The surface this nanobody covered was a patch of β-strands and neighboring loops on the cobalamin binding intrinsic factor-like protein of Pseudoliparis swirei, where aromatic and aliphatic side chains lay among polar ones.

Target sequence: MATLLPAALLLLLLPGSPAQDPKQTPFSIMVSNSVKHTASRTFKASVSPGGILLGGMRRLQDSDDGFRFKYTEDVNYGPFLESVNGLAGCHDHRTYWELLVQKPNSHAIPLNVGIGCYIPSAGDVIILNFTKY

Starting nanobody (VHH): QVQLVETGGGLVQAGGSLRLSCAASGNLSSFNVMGWFRQAPGKQRELVAAIIPGVKQDYADSVKGRFTISRDNTKGSVYLQMNSLKPEDTAVYYCAAKRSSLYEGSWDYWGRGTQVTVSS

The predicted pose of the binder on its target:
Amino acid sequence: MATLLPAALLLLLLPGSPAQDPKQTPFSIMVSNSVKHTASRTFKASVSPGGILLGGMRRLQDSDDGFRFKYTEDVNYGPFLESVNGLAGCHDHRTYWELLVQKPNSHAIPLNVGIGCYIPSAGDVIILNFTKY
Amino acid sequence: QVQLVETGGGLVQAGGSLRLSCAASGNLSSFNVMGWFRQAPGKQRELVAAIIPGVKQDYADSVKGRFTISRDNTKGSVYLQMNSLKPEDTAVYYCAAKRSSLYEGSWDYWGRGTQVTVSS
Repeated sequence: MATLLPAALLLLLLPGSPAQDPKQTPFSIMVSNSVKHTASRTFKASVSPGGILLGGMRRLQDSDDGFRFKYTEDVNYGPFLESVNGLAGCHDHRTYWELLVQKPNSHAIPLNVGIGCYIPSAGDVIILNFTKY
Repeated sequence: QVQLVETGGGLVQAGGSLRLSCAASGNLSSFNVMGWFRQAPGKQRELVAAIIPGVKQDYADSVKGRFTISRDNTKGSVYLQMNSLKPEDTAVYYCAAKRSSLYEGSWDYWGRGTQVTVSS
């Protein structure tokens, strides 16, 4: 009889060491609305090193009931952010979710890439801004 | 300073095609949205097509399926392919660019325009 504890259980038996989670890059996601000028809300987020913004957004959604999002997949350009917290961009009103990054001690600037390509740095504030075009 | 310059306008028969180009001088990394507007004599200027970072193209209903906006990031150029042209498409076409709405959102940069005339 050579039944052994599973490897995950053995890891739980090692006090003093954190679980084998990869180091996380901490950043923030700010949700704002330039159409209605409502108060913005900021969430703490994280990604694994080299992880993309979409992964950080998924992790935040899984851990914080106050943040939900949906996206569509474009065959040429990858994921496009469609809605945040039930508010969707709309052709008839020319609304969409603008993506920006504010780095420490800097002004916010638009992202040149979408949520499927941007890799957050520590201290980034990613701004999801509902606006018109 | 940033300047936008349109080319490719002209006279074309109905059913024909034209391709408009918009070249930008200066630093385009601060632009969020680029697009094409048109204005016919005596009419209000209207948005024809827009291209949004993260890749949403949007079109006026009157041009859907006939016009295609595209962007060449390596050249900093924006294009409007216009197919199946109609006399109602006759207008001056303007390239425009917009910075972020977070601070002050408006279409801040405009070209001089290029005339498109569609004969019946």

All structures and binding effects here were model predictions, and experiments might show something different. Residues are numbered sequentially along each chain, without an antibody numbering scheme.

At the start, the binder gathered CDR1, CDR2, CDR3 and framework residues around target Tyr133, while its Asn32, Ser100 and Ser101 hydrogen-bonded to target Glu98. Each variant was built on the best design so far and compared with it. Mutations always refer to the binder.

## Variant 1: positions 59 and 100

Tyr59→Thr in CDR2 and Ser100→Thr in CDR3 together left predicted binding about the same. Position 59 only grazed target His91 with either residue, and threonine, which retains a hydroxyl, kept the hydrogen bond from position 100 to target Glu98. Binder Asn32 lost its hydrogen bond to target Tyr96 without evident cost.

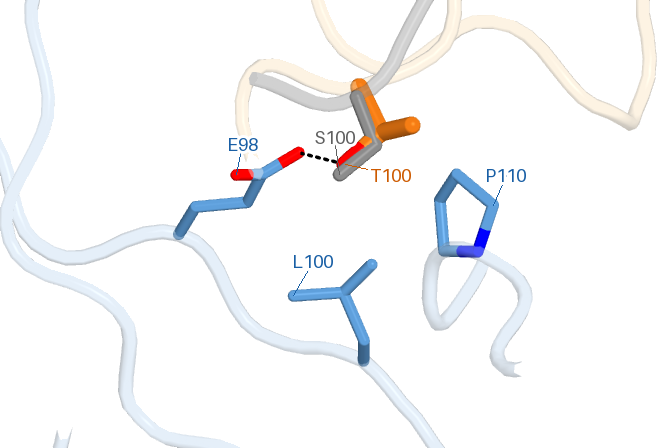
Ser100→Thr near target Glu98, Leu100 and Pro110, with the old side chain gray, the new one orange and target residues blue. Each close-up shows one of several predicted models, with close polar atoms joined by dashes; a bond that most other predictions lack is treated as absent in the text.

## Variant 2: position 100

With Ser100→Ile, the modelled interface was no better or worse. Isoleucine gave up the hydrogen bond to target Glu98 and leaned against target Leu100 and Pro110. Nonpolar contact apparently compensated for the lost polar one.

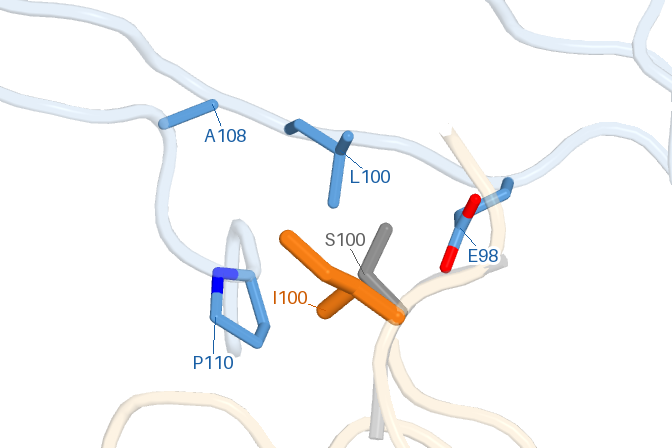
Ser100→Ile with target Glu98, Leu100, Ala108 and Pro110.

## Variant 3: position 103

Tyr103→Asn in CDR3 made no real difference to predicted binding. The tyrosine had only brushed target Ala108, and asparagine was similarly marginal beside target Ser34 and His37. A new backbone hydrogen bond from binder Leu102 to target Ser34 brought no net gain.

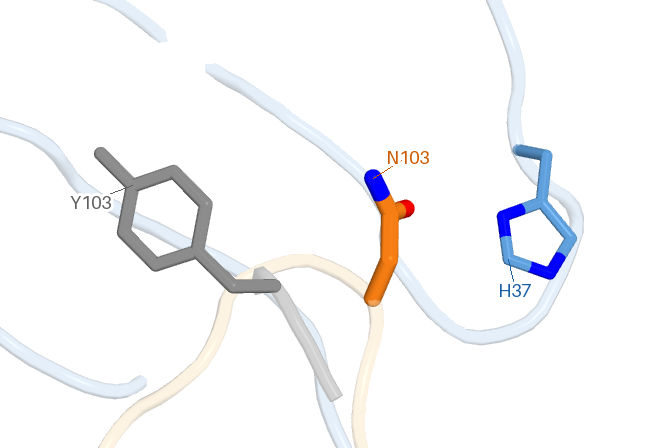
Tyr103→Asn near target His37, with the old binder superimposed on the new pose.

## Variant 4: position 101

Ser101→Gly in CDR3 improved the modelled interface and was carried forward. Serine had touched and hydrogen-bonded to target Thr131, while its backbone bonded to target Glu98. Glycine lost the Thr131 contacts, kept the Glu98 bond and added a backbone hydrogen bond to target Ser34. Having no side chain probably let the loop settle where its backbone could bond best.

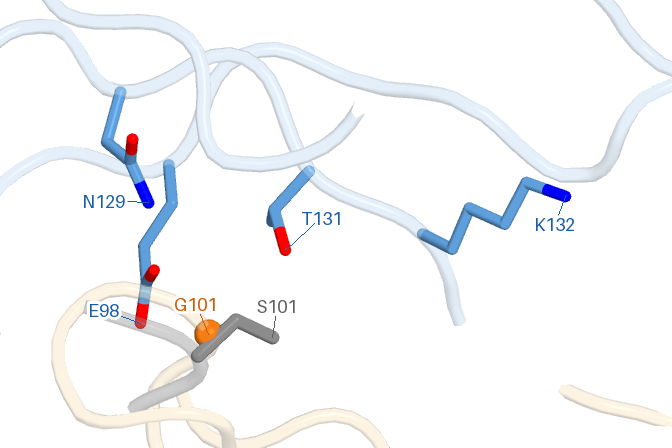
Ser101→Gly with target Glu98, Asn129, Thr131 and Lys132.

## Variant 5: position 32

The CDR1 mutation Asn32→Arg was predicted to make the nanobody bind more weakly. In this comparison asparagine only skimmed target Pro110, and arginine found no lasting partner. So small a contact change explained little, though the long, charged side chain may have been hard to accommodate.

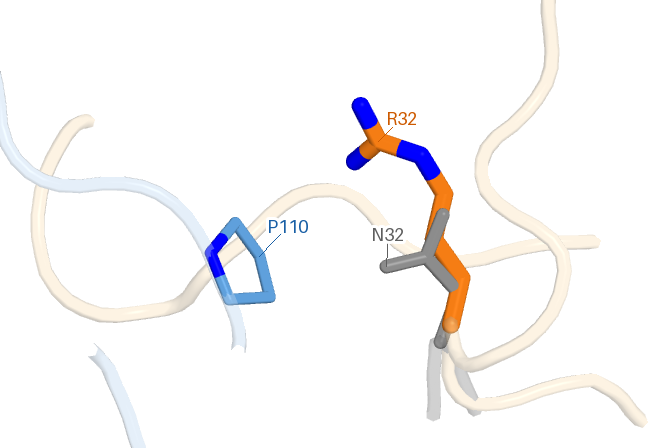
Asn32→Arg beside target Pro110.

## Variant 6: position 50

After Ala50→Ser in CDR2, the modelled interface deteriorated. Alanine's methyl group had rested against target Tyr133, whereas serine hardly reached it, and binder Asp58 also lost its close contact with target His91. A hydroxyl was probably a poor substitute in a snug, nonpolar spot beside the ring.

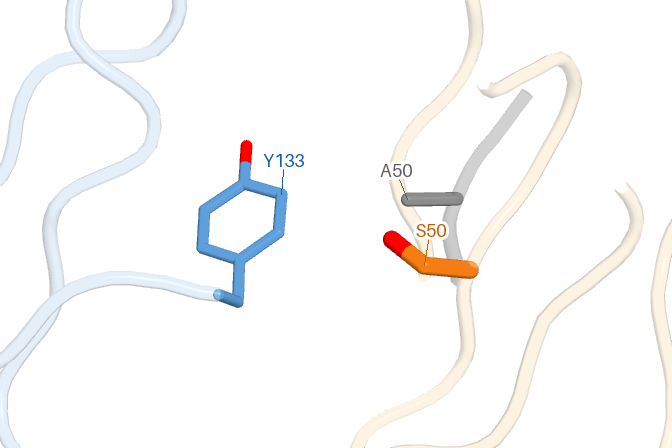
Ala50→Ser beside target Tyr133.

## Variant 7: position 101

Gly101→Phe weakened predicted binding. The ring reached target Leu100, but the backbone hydrogen bonds to target Ser34 and Glu98 disappeared, as did one from binder Tyr103 to the backbone of target Ala108. The bulk seemed to displace the loop, costing more than the hydrophobic contact returned.

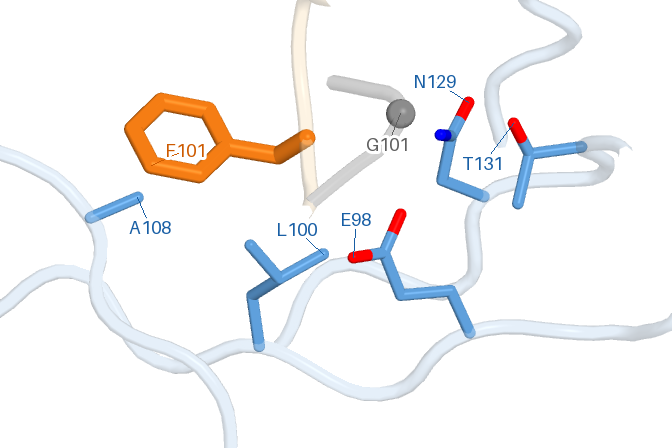
Gly101→Phe with target Glu98, Leu100, Ala108, Asn129 and Thr131.

## Variant 8: position 31

Phe31→Gln in CDR1 left the modelled interface about as good as before. Both side chains lay along target Leu111, Asn112 and Val113, suggesting that an aromatic ring was unnecessary. Elsewhere, binder Ser29, Pro53 and Gly101 picked up contacts with target Asn112, Tyr96 and Thr131, respectively, while binder Tyr103 lost its hydrogen bond to target Ala108.

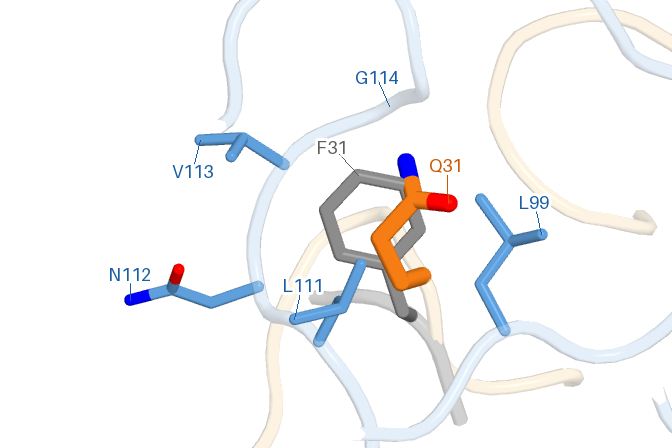
Phe31→Gln with target Leu99, Leu111, Asn112, Val113 and Gly114.

## Variant 9: position 56

With Lys56→Tyr in CDR2, the nanobody was predicted to bind more tightly, and this became the best design so far. Lysine had lain against target Phe80, and tyrosine kept that contact while also reaching target Tyr133. A broad, rigid ring plausibly suited these aromatic neighbors better than lysine's flexible chain.

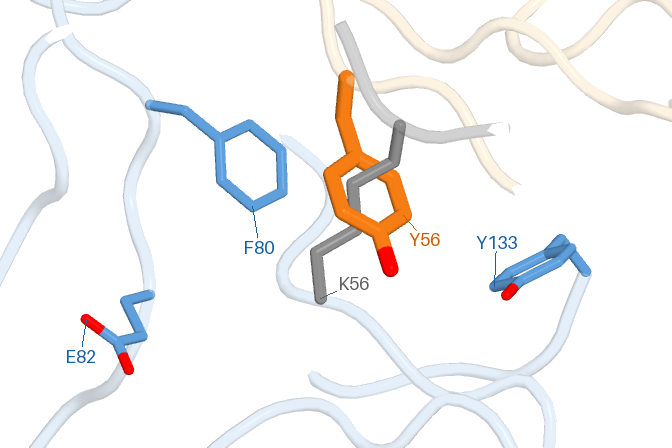
Lys56→Tyr with target Phe80, Glu82 and Tyr133.

## Variant 10: position 102

Leu102→His in CDR3 made the modelled interface deteriorate sharply. Leucine had nestled among target Leu100, Ile127 and Asn129, where histidine held no consistent contact. Hydrogen bonds also vanished between binder Lys98 and target Lys132, binder Ser100 and target Glu98, and binder Gly101 and target Ser34. This suggested that leucine was a hydrophobic anchor for the whole loop, a role the more polar imidazole could not fill.

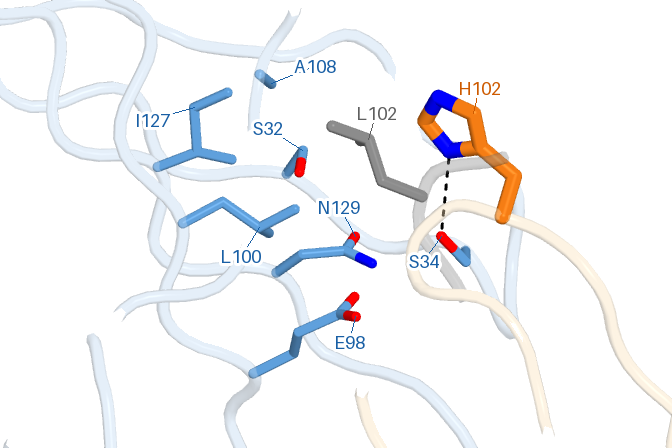
Leu102→His with target Ser32, Ser34, Glu98, Leu100, Ala108, Ile127 and Asn129.

## Variant 11: positions 32 and 54

Combining Asn32→Asp in CDR1 with Gly54→Asn in CDR2 gave weaker predicted binding. Here Asn32 had hydrogen-bonded to target Tyr96 and Glu98. Aspartate kept the Tyr96 bond but lost the other, placing its negative charge near the glutamate.

Glycine at 54 had scarcely met target Tyr77 and Gly114, whereas asparagine touched target Asn112 and bonded to its backbone. Binder Leu47 also lost contact with target Tyr133. Charge repulsion was a plausible cause of the decline, but neither mutation was tested alone.

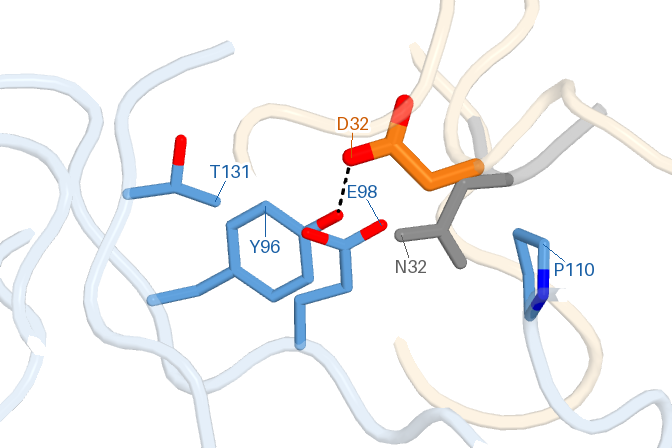
Asn32→Asp with target Tyr96, Glu98, Pro110 and Thr131.

## Variant 12: position 52

Predicted binding held steady with Ile52→Leu in CDR2. Isoleucine had contacted target Tyr96, and leucine extended this to target Phe80 and Tyr133. Either aliphatic shape appeared to suit the aromatic cluster, and the extra contacts brought no advantage.

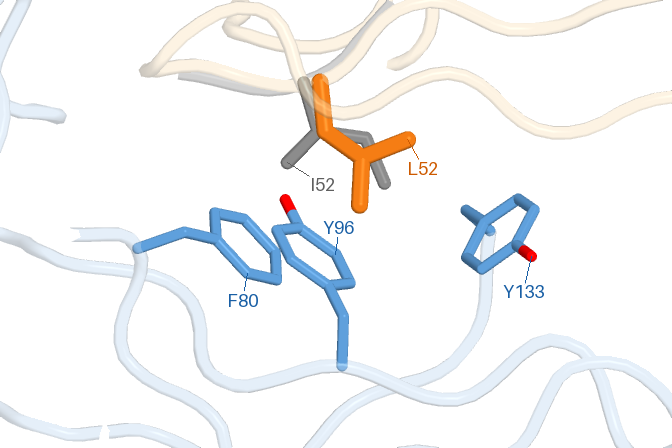
Ile52→Leu with target Phe80, Tyr96 and Tyr133.

## Variant 13: positions 55 and 56

The CDR2 pair Val55→Ser and Tyr56→Arg left the modelled interface essentially level. Serine sat more closely against target Tyr77 than valine had. Arginine kept the contact with target Phe80 and exchanged the one with target Tyr133 for a hydrogen bond to target Thr72 and a salt bridge with target Glu82. Binder Ile52 also reached Phe80. The new contacts may have offset the loss of the ring, so Tyr56 stayed.

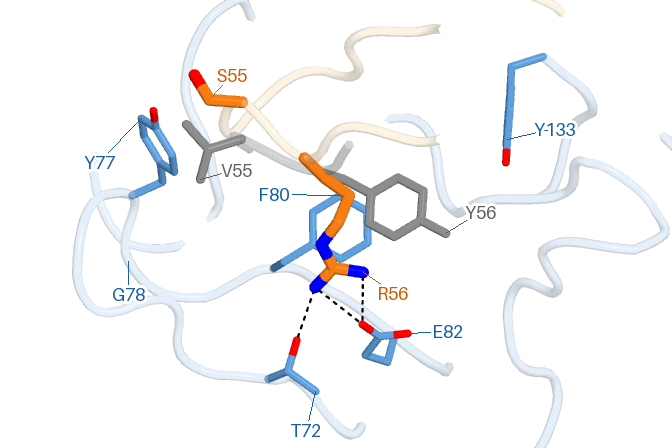
Tyr56→Arg and Val55→Ser with target Thr72, Tyr77, Gly78, Phe80, Glu82 and Tyr133.

## Variant 14: positions 53 and 101

A variant carrying Pro53→Lys in CDR2 and Gly101→Glu in CDR3 was predicted to bind far more weakly. Pro53 had made no persistent target contact, while the Gly101 backbone had bonded to target Ser34 and Glu98. The variant could not be placed reliably on the target, so its contacts were unknown. Glutamate might have been repelled by target Glu98, or removing proline might have loosened CDR2, but the effects could not be separated.

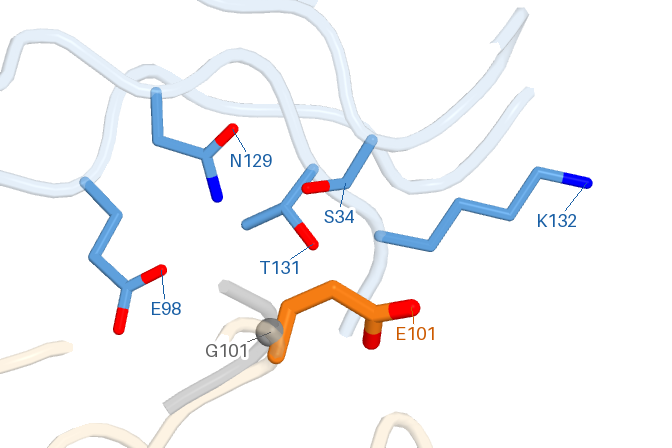
Gly101→Glu with target Ser34, Glu98, Asn129, Thr131 and Lys132.

## Variant 15: positions 54 and 55

Gly54→Pro with Val55→Gly in CDR2 improved the modelled interface greatly, and both were carried forward. Where glycine had only grazed target Tyr77 and Gly114, proline fitted against both and against target Val113. Position 55 remained in faint contact with Tyr77. Binder Ile52 gained target Phe80 and binder Pro53 gained target Asn112, although binder Tyr56 lost target Tyr133.

Proline may have stiffened the turn and supplied nonpolar surface while the adjacent glycine allowed the necessary bend. The gain belonged to the pair, since neither mutation was tried separately.

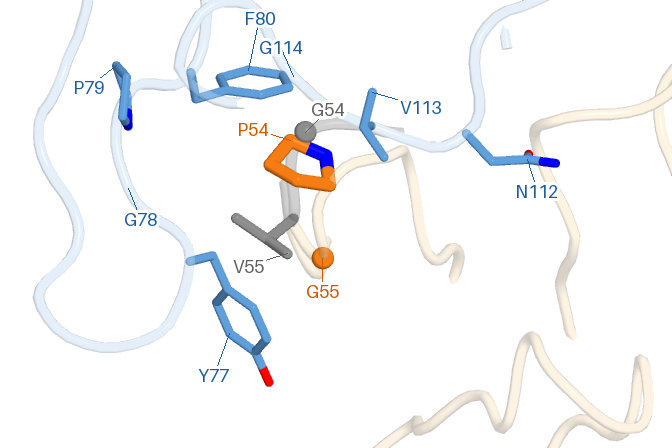
Gly54→Pro and Val55→Gly with target Tyr77, Gly78, Pro79, Phe80, Asn112, Val113 and Gly114.

## Variant 16: position 31

Phe31→Ile had no appreciable effect on predicted binding. In this background, both residues made only glancing contact with target Pro110. Together with the earlier glutamine result, this suggested a tolerant position.

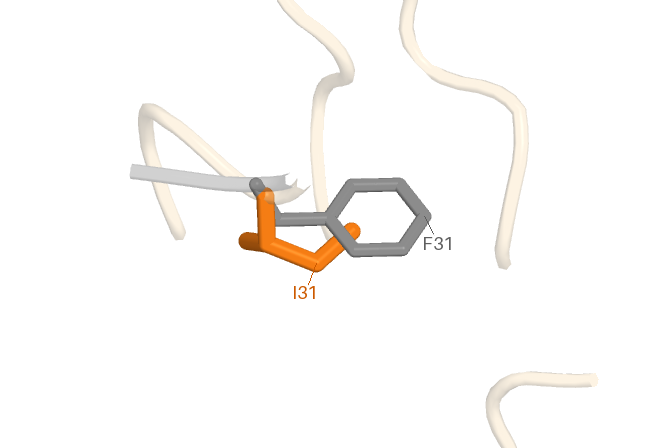
Phe31→Ile, with no target residue near enough to be drawn.

## Variant 17: position 55

Gly55→Asn led to tighter predicted binding and joined the best design so far. Asparagine lay against target Tyr77, which glycine had hardly reached. Binder Asn32 gained target Leu111, binder Pro53 gained target Val113, and binder Pro54 exchanged Val113 for target Phe80. Asparagine tolerates many of the turn geometries that glycine does, so it may have preserved the bend while adding contact.

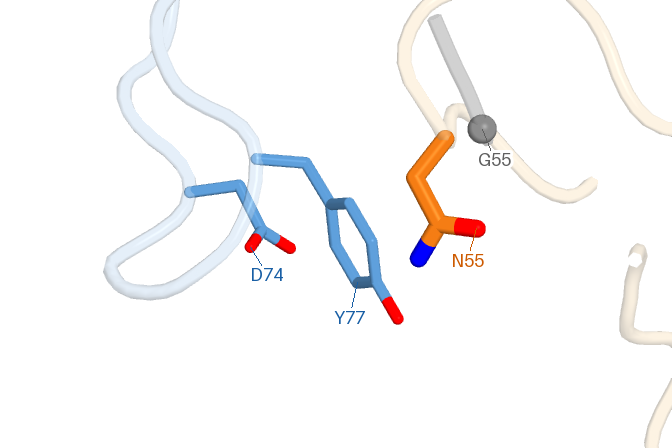
Gly55→Asn with target Asp74 and Tyr77.

## Variant 18: position 98

With Lys98→Leu in CDR3, the modelled interface neither improved nor deteriorated. Lysine had touched target Lys132 and Tyr133 and hydrogen-bonded to the Lys132 backbone. Leucine retained only the Tyr133 contact, suggesting that nonpolar contact with that ring was sufficient. Lysine was kept.

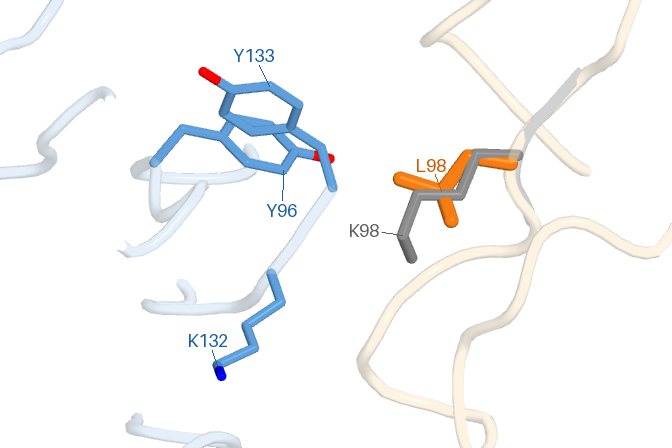
Lys98→Leu with target Tyr96, Lys132 and Tyr133.

## The resulting design

The best design overall was variant 17, which differed from the start by Gly54→Pro, Val55→Asn, Lys56→Tyr and Ser101→Gly. It had a confidently modelled interface and was predicted to bind far more tightly than the starting nanobody.

Final sequence: QVQLVETGGGLVQAGGSLRLSCAASGNLSSFNVMGWFRQAPGKQRELVAAIIPPNYQDYADSVKGRFTISRDNTKGSVYLQMNSLKPEDTAVYYCAAKRSGLYEGSWDYWGRGTQVTVSS

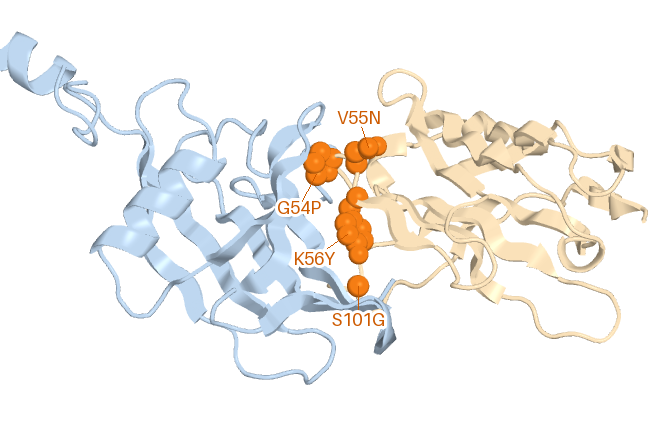
The whole final complex, with the target pale blue, the binder pale orange and side chains that differ from the start shown as orange spheres.

The predictions favored close, mostly nonpolar cover for the target's aromatic residues. Target Tyr133 was surrounded by binder Leu47, Ala50, Ile52, Lys98 and Trp107, while binder Asp58 hydrogen-bonded to it and to target His91. Alanine was preferred to serine at 50, and either isoleucine or leucine served at 52. Against target Tyr77, Phe80 and the Asn112–Gly114 loop, the favored binder turn was Pro53, Pro54, Asn55 and Tyr56, although arginine at 56 had done as well as tyrosine when paired with Ser55.

In CDR3, the predictions favored glycine at 101, with its backbone bonded to target Ser34 and Glu98, and hydrophobic leucine at 102 against target Leu100 and Ile127. In CDR1, neutral asparagine was preferred at 32. Binder positions 31, 59, 98, 100 and 103 tolerated the replacements tried. The changes to avoid were bulk at 101, a polar residue at 50 or 102, arginine at 32 and, less certainly because they came in paired mutations, acidic side chains near target Glu98.